User: What surface does this minibinder cover on its target, a bacterial protein of the divergent polysaccharide deacetylase family?

The target sequence is: MPEEPRREKEPPPAPMPRLALIIDDGGYNVDKIKAIMEAGCPLTVAILPNTPHARETALLAHRGGAEVMLHLPMEPKESDRYSLEKDTVLSGMGKNEVQEILERGLKEIPHVRGVNNHMGSKATEDMRVMRALMEILKKEGLYFVDSHTSPRTVGPQAARQAGVAFGNNARFIDPAKDLGAIKKAIRLAMKKAKKEGKAIAIGHPHPLTARAIREMIPEIEAAGIKLVRASEVVG

The starting binder is: SLAEAFREVFMELNNAYNDNKDRKDDDDDDDDDDDELDAKERGYKLLFDLYDAVIPRPSPAALEMLRALIERLR

The predicted pose of the binder on its target:
């Protein structure tokens, strides 16, 4: 019987590009978080500790199917520190101090799967404190998303050294309080997701952001992009 | 809030910087604009330094200056 020729295997189709939308600054207004979750897509909510509704927001988000993150205050390059929030991770802190801050935040905010930084333009440039943070996150099984509050962040390097699952913010979607501008920013995040296979974009619980996300869902789906939670795009 | 407005400006600056960085990474056929892309990157880094210098004492004038400079660099 003649041997059949070997068939060249076609490469498998590329996985659908994935886009994760993280909603920062949860914990102040439960109704605004409710409104954004009414978009009906997978979302991730990053919740500030020491806010009036931090725990309630986490319970609501988790019950509604959103992923929960700790939105960890980290030192900015501001010259004074008198306005810093309670439990802010500072440059120069040792592992024990960072651990105490993180433990308080995790106790207050249930269901946390990962951490991103609130502010942090100074702290994220400090390899000592970032290494300490990443070692704790590794031990706790938590991922990190760098919000990109400094172009000189050492977050990627520190996460790699510690073996922490990591992602970078590709874009803030709502610096302009304009529906068209927010939608344009979402389209740019979609372009990044298609190019890289995945992207993370950060927004805030504003009514126009909620509306923009809801109205963009058909366009995102038509583009062949899957909306996912942040844990599905970190690596 | 003035603090909110400064955070919005930072987000716009960061988005513009990342957009420029992504264009540099994509540009396989652009052989005559590498110096322009490098100049824009240097410009954005200068704008981050300027933001860092004004944020400890924020003012509406500093805010408008930053917005105008970001827009010119885009």
């Amino acid at each position: 019987m003649p041997e059949e020729p070997r068939r060249e295997k076609e490469p498998p189709p590329a996985p659908m590009p994935r886009l994760a939308l993280i909603i920062d600054d949860g914990g102040y207004n439960v109704d605004k978080i409710k409104a954004i979750m009414e978009a009906g897509c997978p979302l991730t909510v990053a919740i500030l500790p020491n806010t009036p509704h931090a725990r309630e927001t986490a319970l609501l988000a988790h019950r509604g199917g959103a992923e929960v993150m700790l939105h960890l205050p980290m030192e900015p390059k501001e010259s004074d520190r008198y306005s810093l929030e309670k439990d802010t991770v500072l440059s120069g802190m040792g592992k024990n101090e960072v651990q105490e801050i993180l433990e308080r935040g995790l106790k207050e905010i249930p269901h946390v799967r990962g951490v991103n930084n609130h502010m942090g333009s100074k702290a994220t440039e400090d390899m000592r404190v970032m290494r300490a943070l990443m070692e704790i996150l590794k031990k706790e099984g938590l991922y990190f998303v760098d919000s990109h509050t400094s172009p000189r962040t050492v977050g990627p390097q520190a996460a790699r050294q510690a073996g922490v699952a990591f992602g970078n913010n590709a874009r803030f979607i709502d610096p302009a309080k304009d529906l068209g501008a927010i939608k344009k920013a979402i389209r740019l995040a979609m372009k990044k997701a298609k190019k890289e296979g995945k992207a993370i974009a950060i927004g805030h619980p504003h009514p126009l952001t909620a509306r923009a996300i809801r109205e963009m869902i058909p366009e995102i789906e038509a583009a062949g992009i899957k909306l996912v939670r942040a844990s599905e795009v970190v690596g | 809030s003035l603090a909110e407005a400064f955070r919005e400006v930072f987000m716009e600056l960061n988005n513009a910087y990342n957009d420029n960085k992504d264009r540099k990474d994509d540009d396989d056929d652009d052989d005559d604009d590498d110096d322009e892309l490098d100049a824009k990157e240097r410009g954005y880094k200068l704008l981050f330094d300027l933001y860092d210098a004004v944020i400890p004492r924020p003012s509406p004038a500093a805010l408008e200056m930053l917005r105008a400079l970001i827009e010119r660099l885009r």

Reply: It covers mostly loops, around target Lys77, His148 to Arg152 and Arg171 to Lys177, plus a helix bearing Lys192 and Lys195. Residues numbered up to 74 here are the binder's, and higher ones are the target's. Every structure and binding outcome is a prediction from modeled complexes, not a measurement.

User: Binder Glu8 pairs with target Lys177 and touches Pro175, Met11 rests on Phe172, Pro175 and His204, and Pro56 meets Ser79. What do Glu8→Thr, Met11→Phe and Pro56→Val do?

Reply: Predicted binding is reduced from the start. Phe11 keeps methionine's partners, but Thr8 loses the salt bridge and Val56 has no lasting contact. Either loss could contribute.

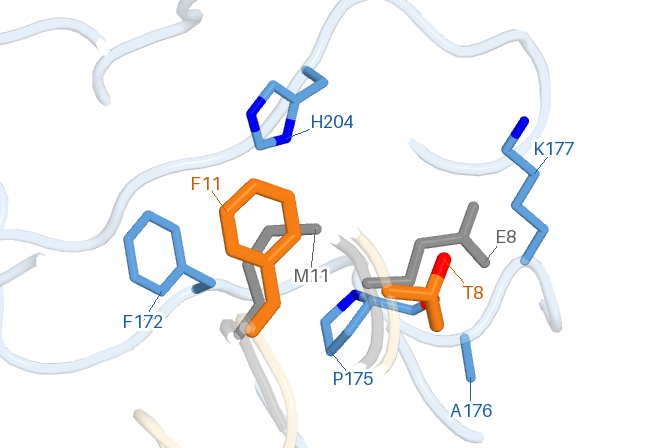
Met11→Phe and Glu8→Thr near target Phe172, Pro175, Lys177 and His204, with old side chains gray, new ones orange and target residues blue. Throughout, dashed lines are the polar contacts of just the one model drawn; the text follows the consensus of the predictions, so the two can differ.

User: What about Met11→Arg, Asn15→Asp and Asp52→Glu? Besides Met11's contacts, Asn15 lies against Arg171 and hydrogen-bonds to Phe172's backbone, while Asp52 pairs with Lys77 and Arg152.

Reply: Predicted binding is greatly reduced, and the mutant has no reliable placement. Charges beside the nonpolar Phe172 may be costly, though no swap can be singled out.

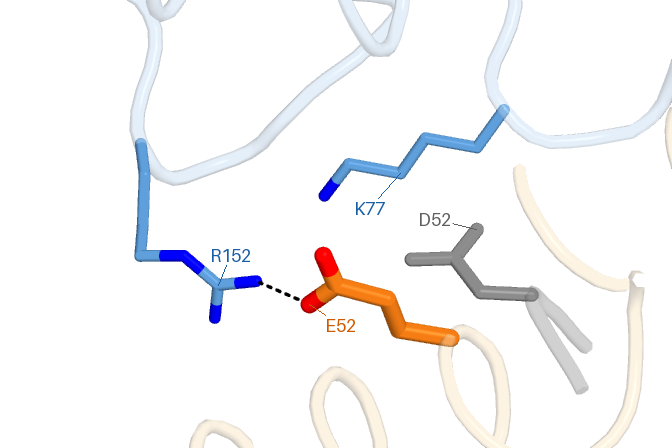
Asp52→Glu beside target Lys77 and Arg152.

User: Asp19, in the binder's first helix, forms a salt bridge with Arg171. How does Asp19→Gly fare?

Reply: This swap alone sharply reduces predicted binding and leaves the pose uncertain. Glycine cannot pair with arginine and tends to loosen helices, so both effects may matter.

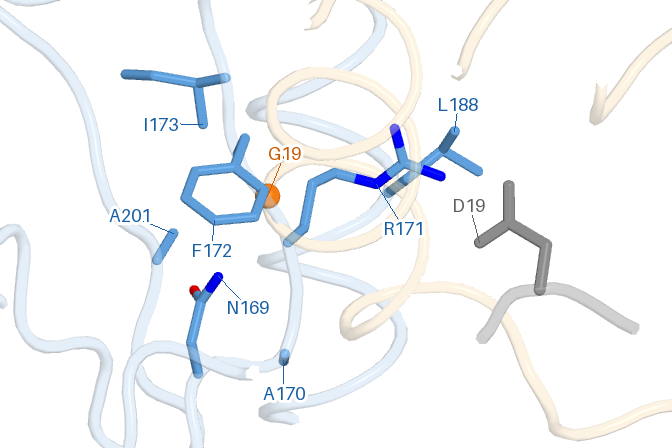
Asp19→Gly, laid onto the earlier design's pose, near target Arg171 and Phe172.

User: Asp49, in the second helix, pairs with Arg152. And Asp49→Thr?

Reply: Predicted binding is essentially unchanged, so the start remains the current lead. Thr49 makes no steady contact, suggesting that this bridge adds little.

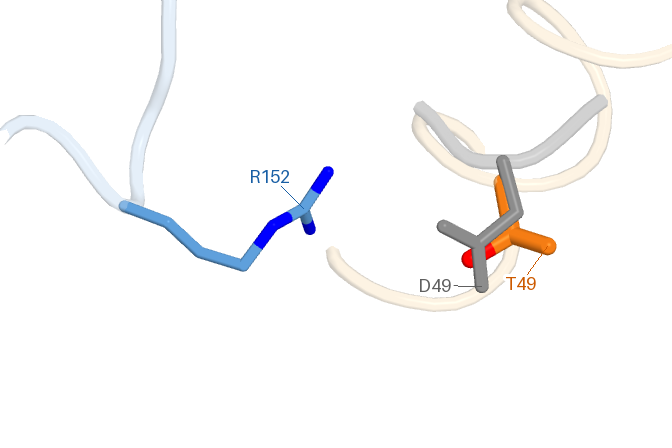
Asp49→Thr beside target Arg152.

User: Tyr17 lies against target Pro151. What follows from Tyr17→Gln?

Reply: It reduces predicted binding. Gln17 only grazes Pro151. Binder Phe10 gains contact with Ser150 and Pro151, and Asn18 bonds to Ala170's backbone, but Glu8 leaves Pro175 and Asn14 loses its bond to His148's backbone. An aromatic face probably suits the proline ring better than a flexible amide.

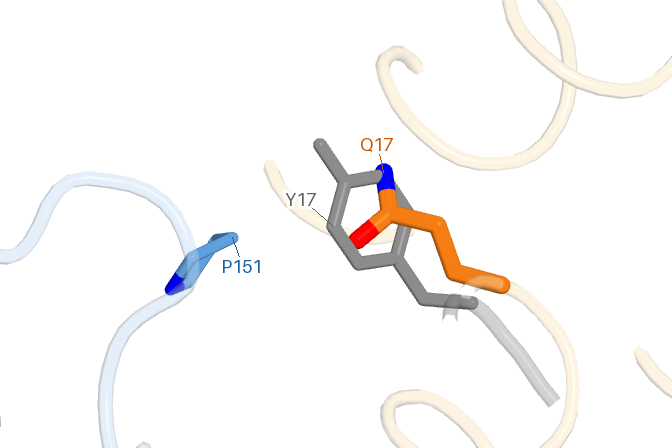
Tyr17→Gln beside target Pro151.

User: Phe10 rests on Thr149, Asp49 pairs with Arg152, and Ile55 brushes Glu78. What of Phe10→Ile, Asp49→Glu and Ile55→Val?

Reply: Predicted binding stays about level, and the current lead stands. The pose shifts: Ile10 scarcely reaches Thr149, Glu49 loses the bridge, and Val55 meets Lys77 and Glu78. Binder Asp26 gains a bridge to Lys191, while Glu8 and Asn14 slip off Pro175 and Phe172, respectively. Gains and losses may cancel.

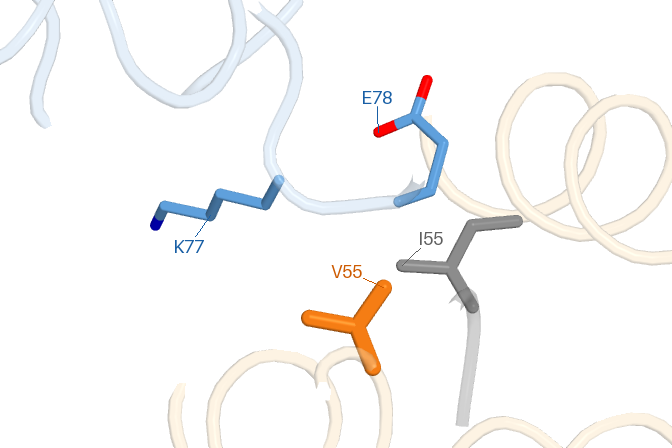
Ile55→Val beside target Lys77 and Glu78.

User: Asp52, in the second helix, bridges to Lys77 and Arg152. What does Asp52→Tyr do?

Reply: Predicted binding is greatly improved, making this mutant the current lead. Tyr52 gives up the bridges but fits against Lys77, Glu78 and Ser121 and hydrogen-bonds to Thr149's backbone. Binder Lys45 also settles on Pro151. A large ring with a polar tip seems to fill space between the target's loops that aspartate cannot.

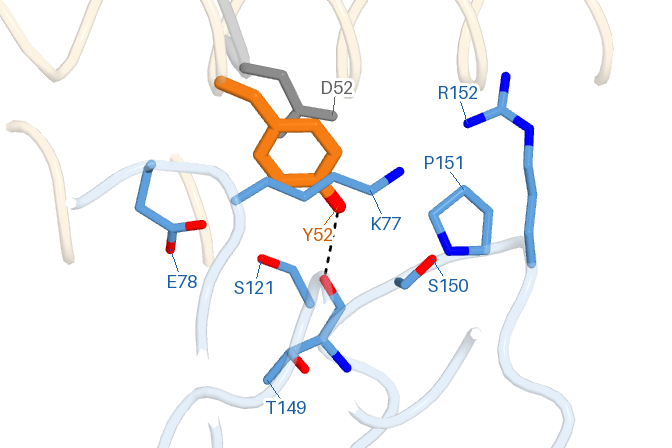
Asp52→Tyr among target Lys77, Glu78, Ser121 and Thr149.

User: Asn15 holds Arg171 and Phe172, Phe48 sits on Pro151, and Ile55 now rests on Glu78. How do Asn15→Asp, Phe48→Tyr and Ile55→Met compare?

Reply: They leave predicted binding much reduced, with no dependable pose. Aspartate lacks the amide that lets asparagine donate a hydrogen bond, which could matter at Phe172's backbone, but the other swaps may share responsibility.

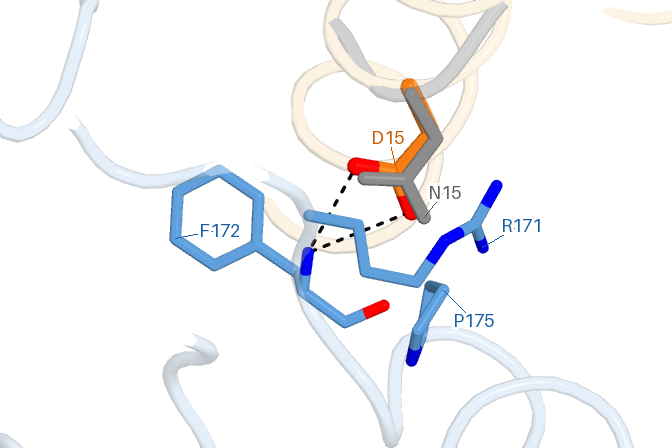
Asn15→Asp near target Arg171, Phe172 and Pro175.

User: And Glu8→Gln, Phe10→Leu and Asp49→Ser, where the old residues meet Pro175 and Lys177, Thr149, and Arg152, respectively?

Reply: Predicted binding is strongly reduced. Gln8 stays on Pro175 and bonds to its backbone but loses the Lys177 bridge. Leu10 merely skims Glu78, Ser49 has no regular partner, and Lys45 leaves Pro151. Since losing Asp49's bridge is tolerated on its own, positions 8 and 10 are likelier causes.

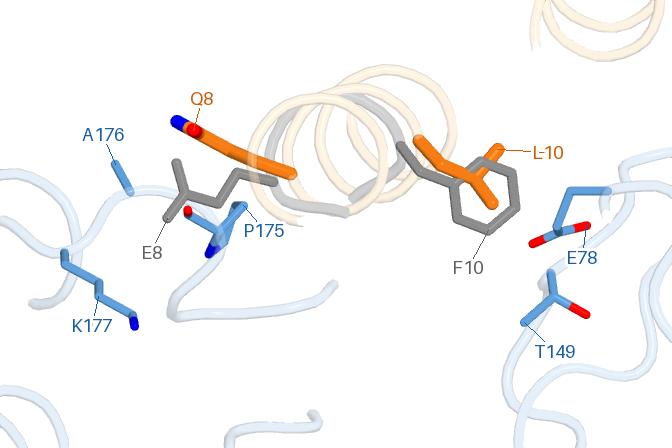
Glu8→Gln and Phe10→Leu near target Glu78, Thr149, Pro175 and Lys177.

User: Phe10 touches Thr149, Glu12 touches Pro175, and Pro56 now just grazes Glu78. What happens with Phe10→Gly, Glu12→Val and Pro56→Leu?

Reply: There is a large reduction in predicted binding, and the binder's position is unclear. Glycine removes the ring, and both glycine and valine may weaken the first helix.

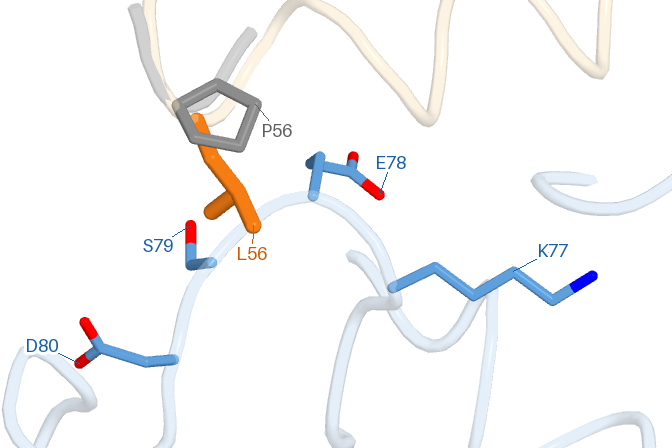
Pro56→Leu, laid onto the earlier design's pose, near target Glu78 and Ser79.

User: Glu8 meets Pro175 and Lys177, Asn14 touches Phe172 and bonds to His148's backbone, and Asn18 brushes His148, Asn169 and Ala170. What about Glu8→Asp, Asn14→Thr and Asn18→Ile?

Reply: Together they improve predicted binding, and this becomes the current lead. Asp8 keeps both partners, salt bridge included. Thr14 trades the hydrogen bond for contact with His148 while staying on Phe172, and Ile18 nestles against Ala170. Closer nonpolar contact may explain the gain, though no swap is isolated.

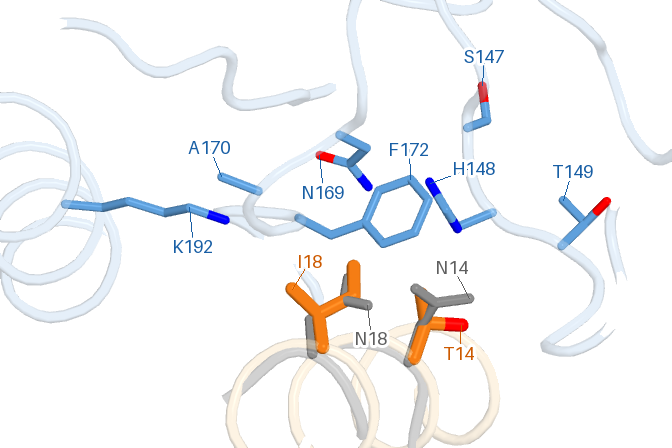
Asn14→Thr and Asn18→Ile near target His148, Ala170 and Phe172.

User: Phe10 lies on Thr149, Ile18 on Ala170, and Tyr52 among Lys77, Glu78, Ser121 and Thr149. How do Phe10→Tyr, Ile18→Val and Tyr52→Asp fare?

Reply: Predicted binding is far lower. Tyr10 keeps Thr149 and adds a bond to its backbone, and Val18 still touches Ala170, but Asp52 contacts only Lys77, through a salt bridge. Losing Tyr52 is the likeliest cause, given its earlier effect alone.

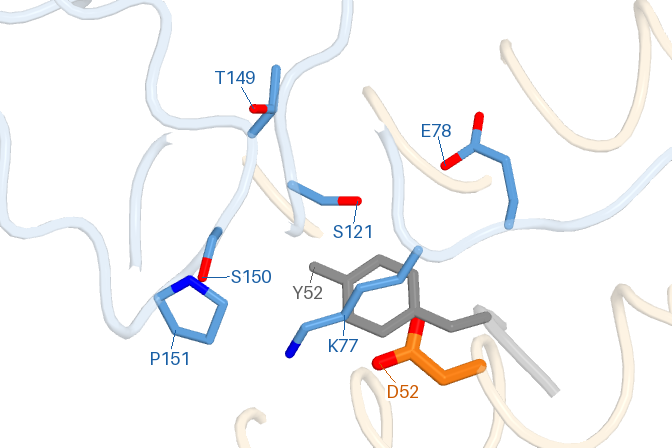
Tyr52→Asp among target Lys77, Glu78, Ser121 and Thr149.

User: Asp33, in the second helix, has no steady target contact. What does Asp33→Ser do?

Reply: It leaves predicted binding about the same. Serine also stays clear of the target, and the current lead is kept.

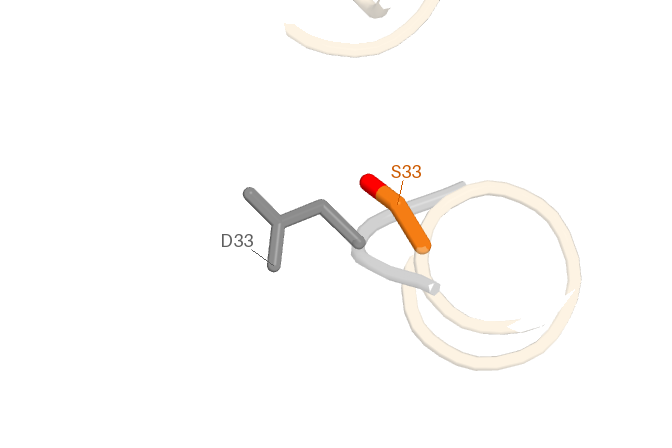
Asp33→Ser, with no target residue close enough to draw.

User: Glu4 grazes Lys177, Phe48 sits on Pro151, and Tyr51 brushes Glu78. And with Glu4→Lys, Phe48→Trp and Tyr51→Phe?

Reply: Predicted binding is heavily reduced. Trp48 covers Ser150 as well as Pro151, while Lys4 and Phe51 lose their faint contacts. Lys4 might repel Lys177, but the contacts do not explain so large a drop.

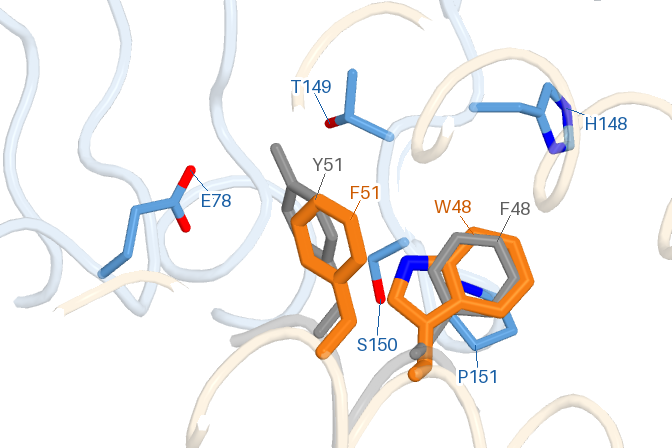
Phe48→Trp and Tyr51→Phe near target Glu78, Ser150 and Pro151.

User: What about Glu4→Trp, Asn15→Ser and Phe48→Val, replacing residues that meet Lys177 faintly, Arg171 and Phe172, and Pro151, respectively?

Reply: A steep reduction in predicted binding follows, with no trustworthy pose. Serine may be too short to bond to Phe172's backbone and valine too small to cover Pro151, though their effects cannot be separated from Trp4's.

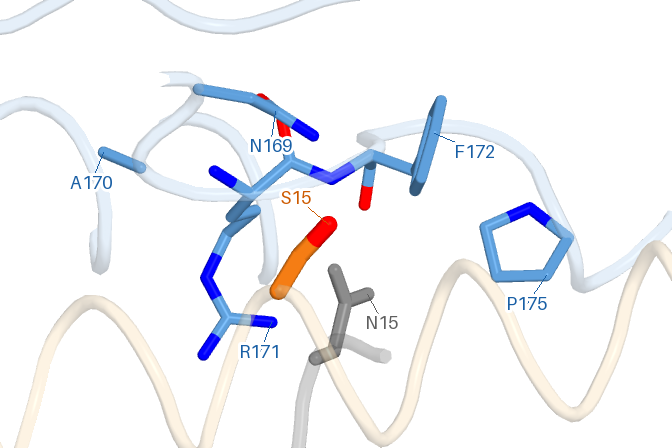
Asn15→Ser, laid onto the earlier design's pose, near target Arg171 and Phe172.

User: Met65, in the third helix, makes no lasting target contact. What comes of Met65→Tyr?

Reply: Predicted binding is effectively unchanged. The ring finds no target partner either, and the swap is not kept.

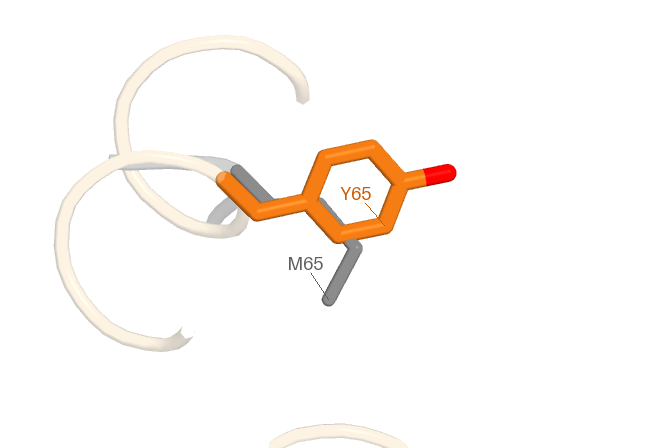
Met65→Tyr, with no target residue close enough to draw.

User: Ala53 follows Tyr52 but has no regular target contact. How about Ala53→Arg?

Reply: Predicted binding holds roughly steady, so the current lead stays. Arg53 does not engage the target, presumably because it points elsewhere.

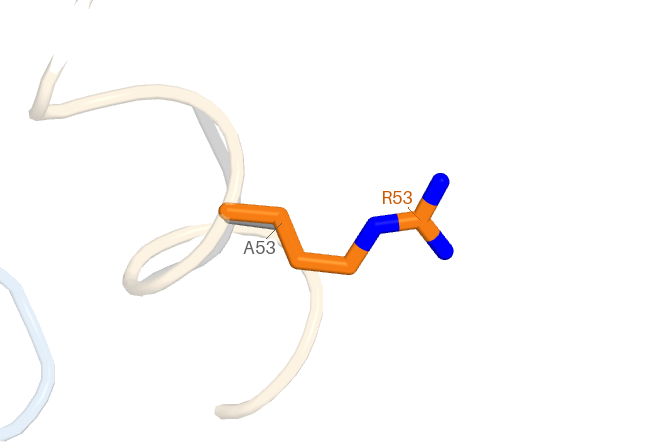
Ala53→Arg, with no target residue close enough to draw.

User: Which design is best overall?

Reply: The one carrying Asp52→Tyr, Glu8→Asp, Asn14→Thr and Asn18→Ile. Its predicted binding is greatly improved over the start, and its interface is modeled with confidence.

Its sequence is: SLAEAFRDVFMELTNAYIDNKDRKDDDDDDDDDDDELDAKERGYKLLFDLYYAVIPRPSPAALEMLRALIERLR

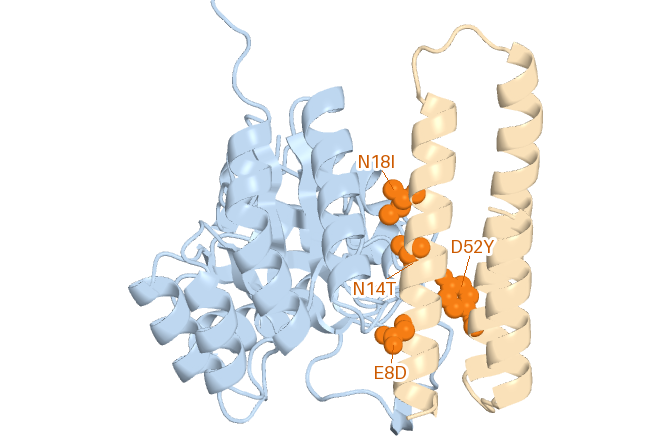
The final complex, with the target pale blue, the binder pale orange and side chains that differ from the start as orange spheres.

User: So what does this target want from a binder?

Reply: Single swaps give the clearest evidence. The predictions favor tyrosine at binder position 52, between the target's Lys77 and Thr149 loops, tyrosine at 17 against Pro151, and aspartate at 19 facing Arg171.

Combined swaps suggest, less firmly, an acid at 8 for Lys177, threonine at 14 against His148 and Phe172, isoleucine at 18 on Ala170, and Asn15 for Phe172's backbone. The best design also retains Phe10, Met11 and Phe48 for nonpolar contact, and Asp22 and Asp26, never varied, opposite Lys192 and Lys195. Positions 33, 49, 53 and 65 each tolerate the single swap tried.

The predictions argue against glycine in the first helix, giving up the rings at 17 or 52 and, tentatively, placing charges against Phe172. They also caution against valuing every salt bridge equally: Asp49's appears dispensable, and position 52 does far better with a ring that fits.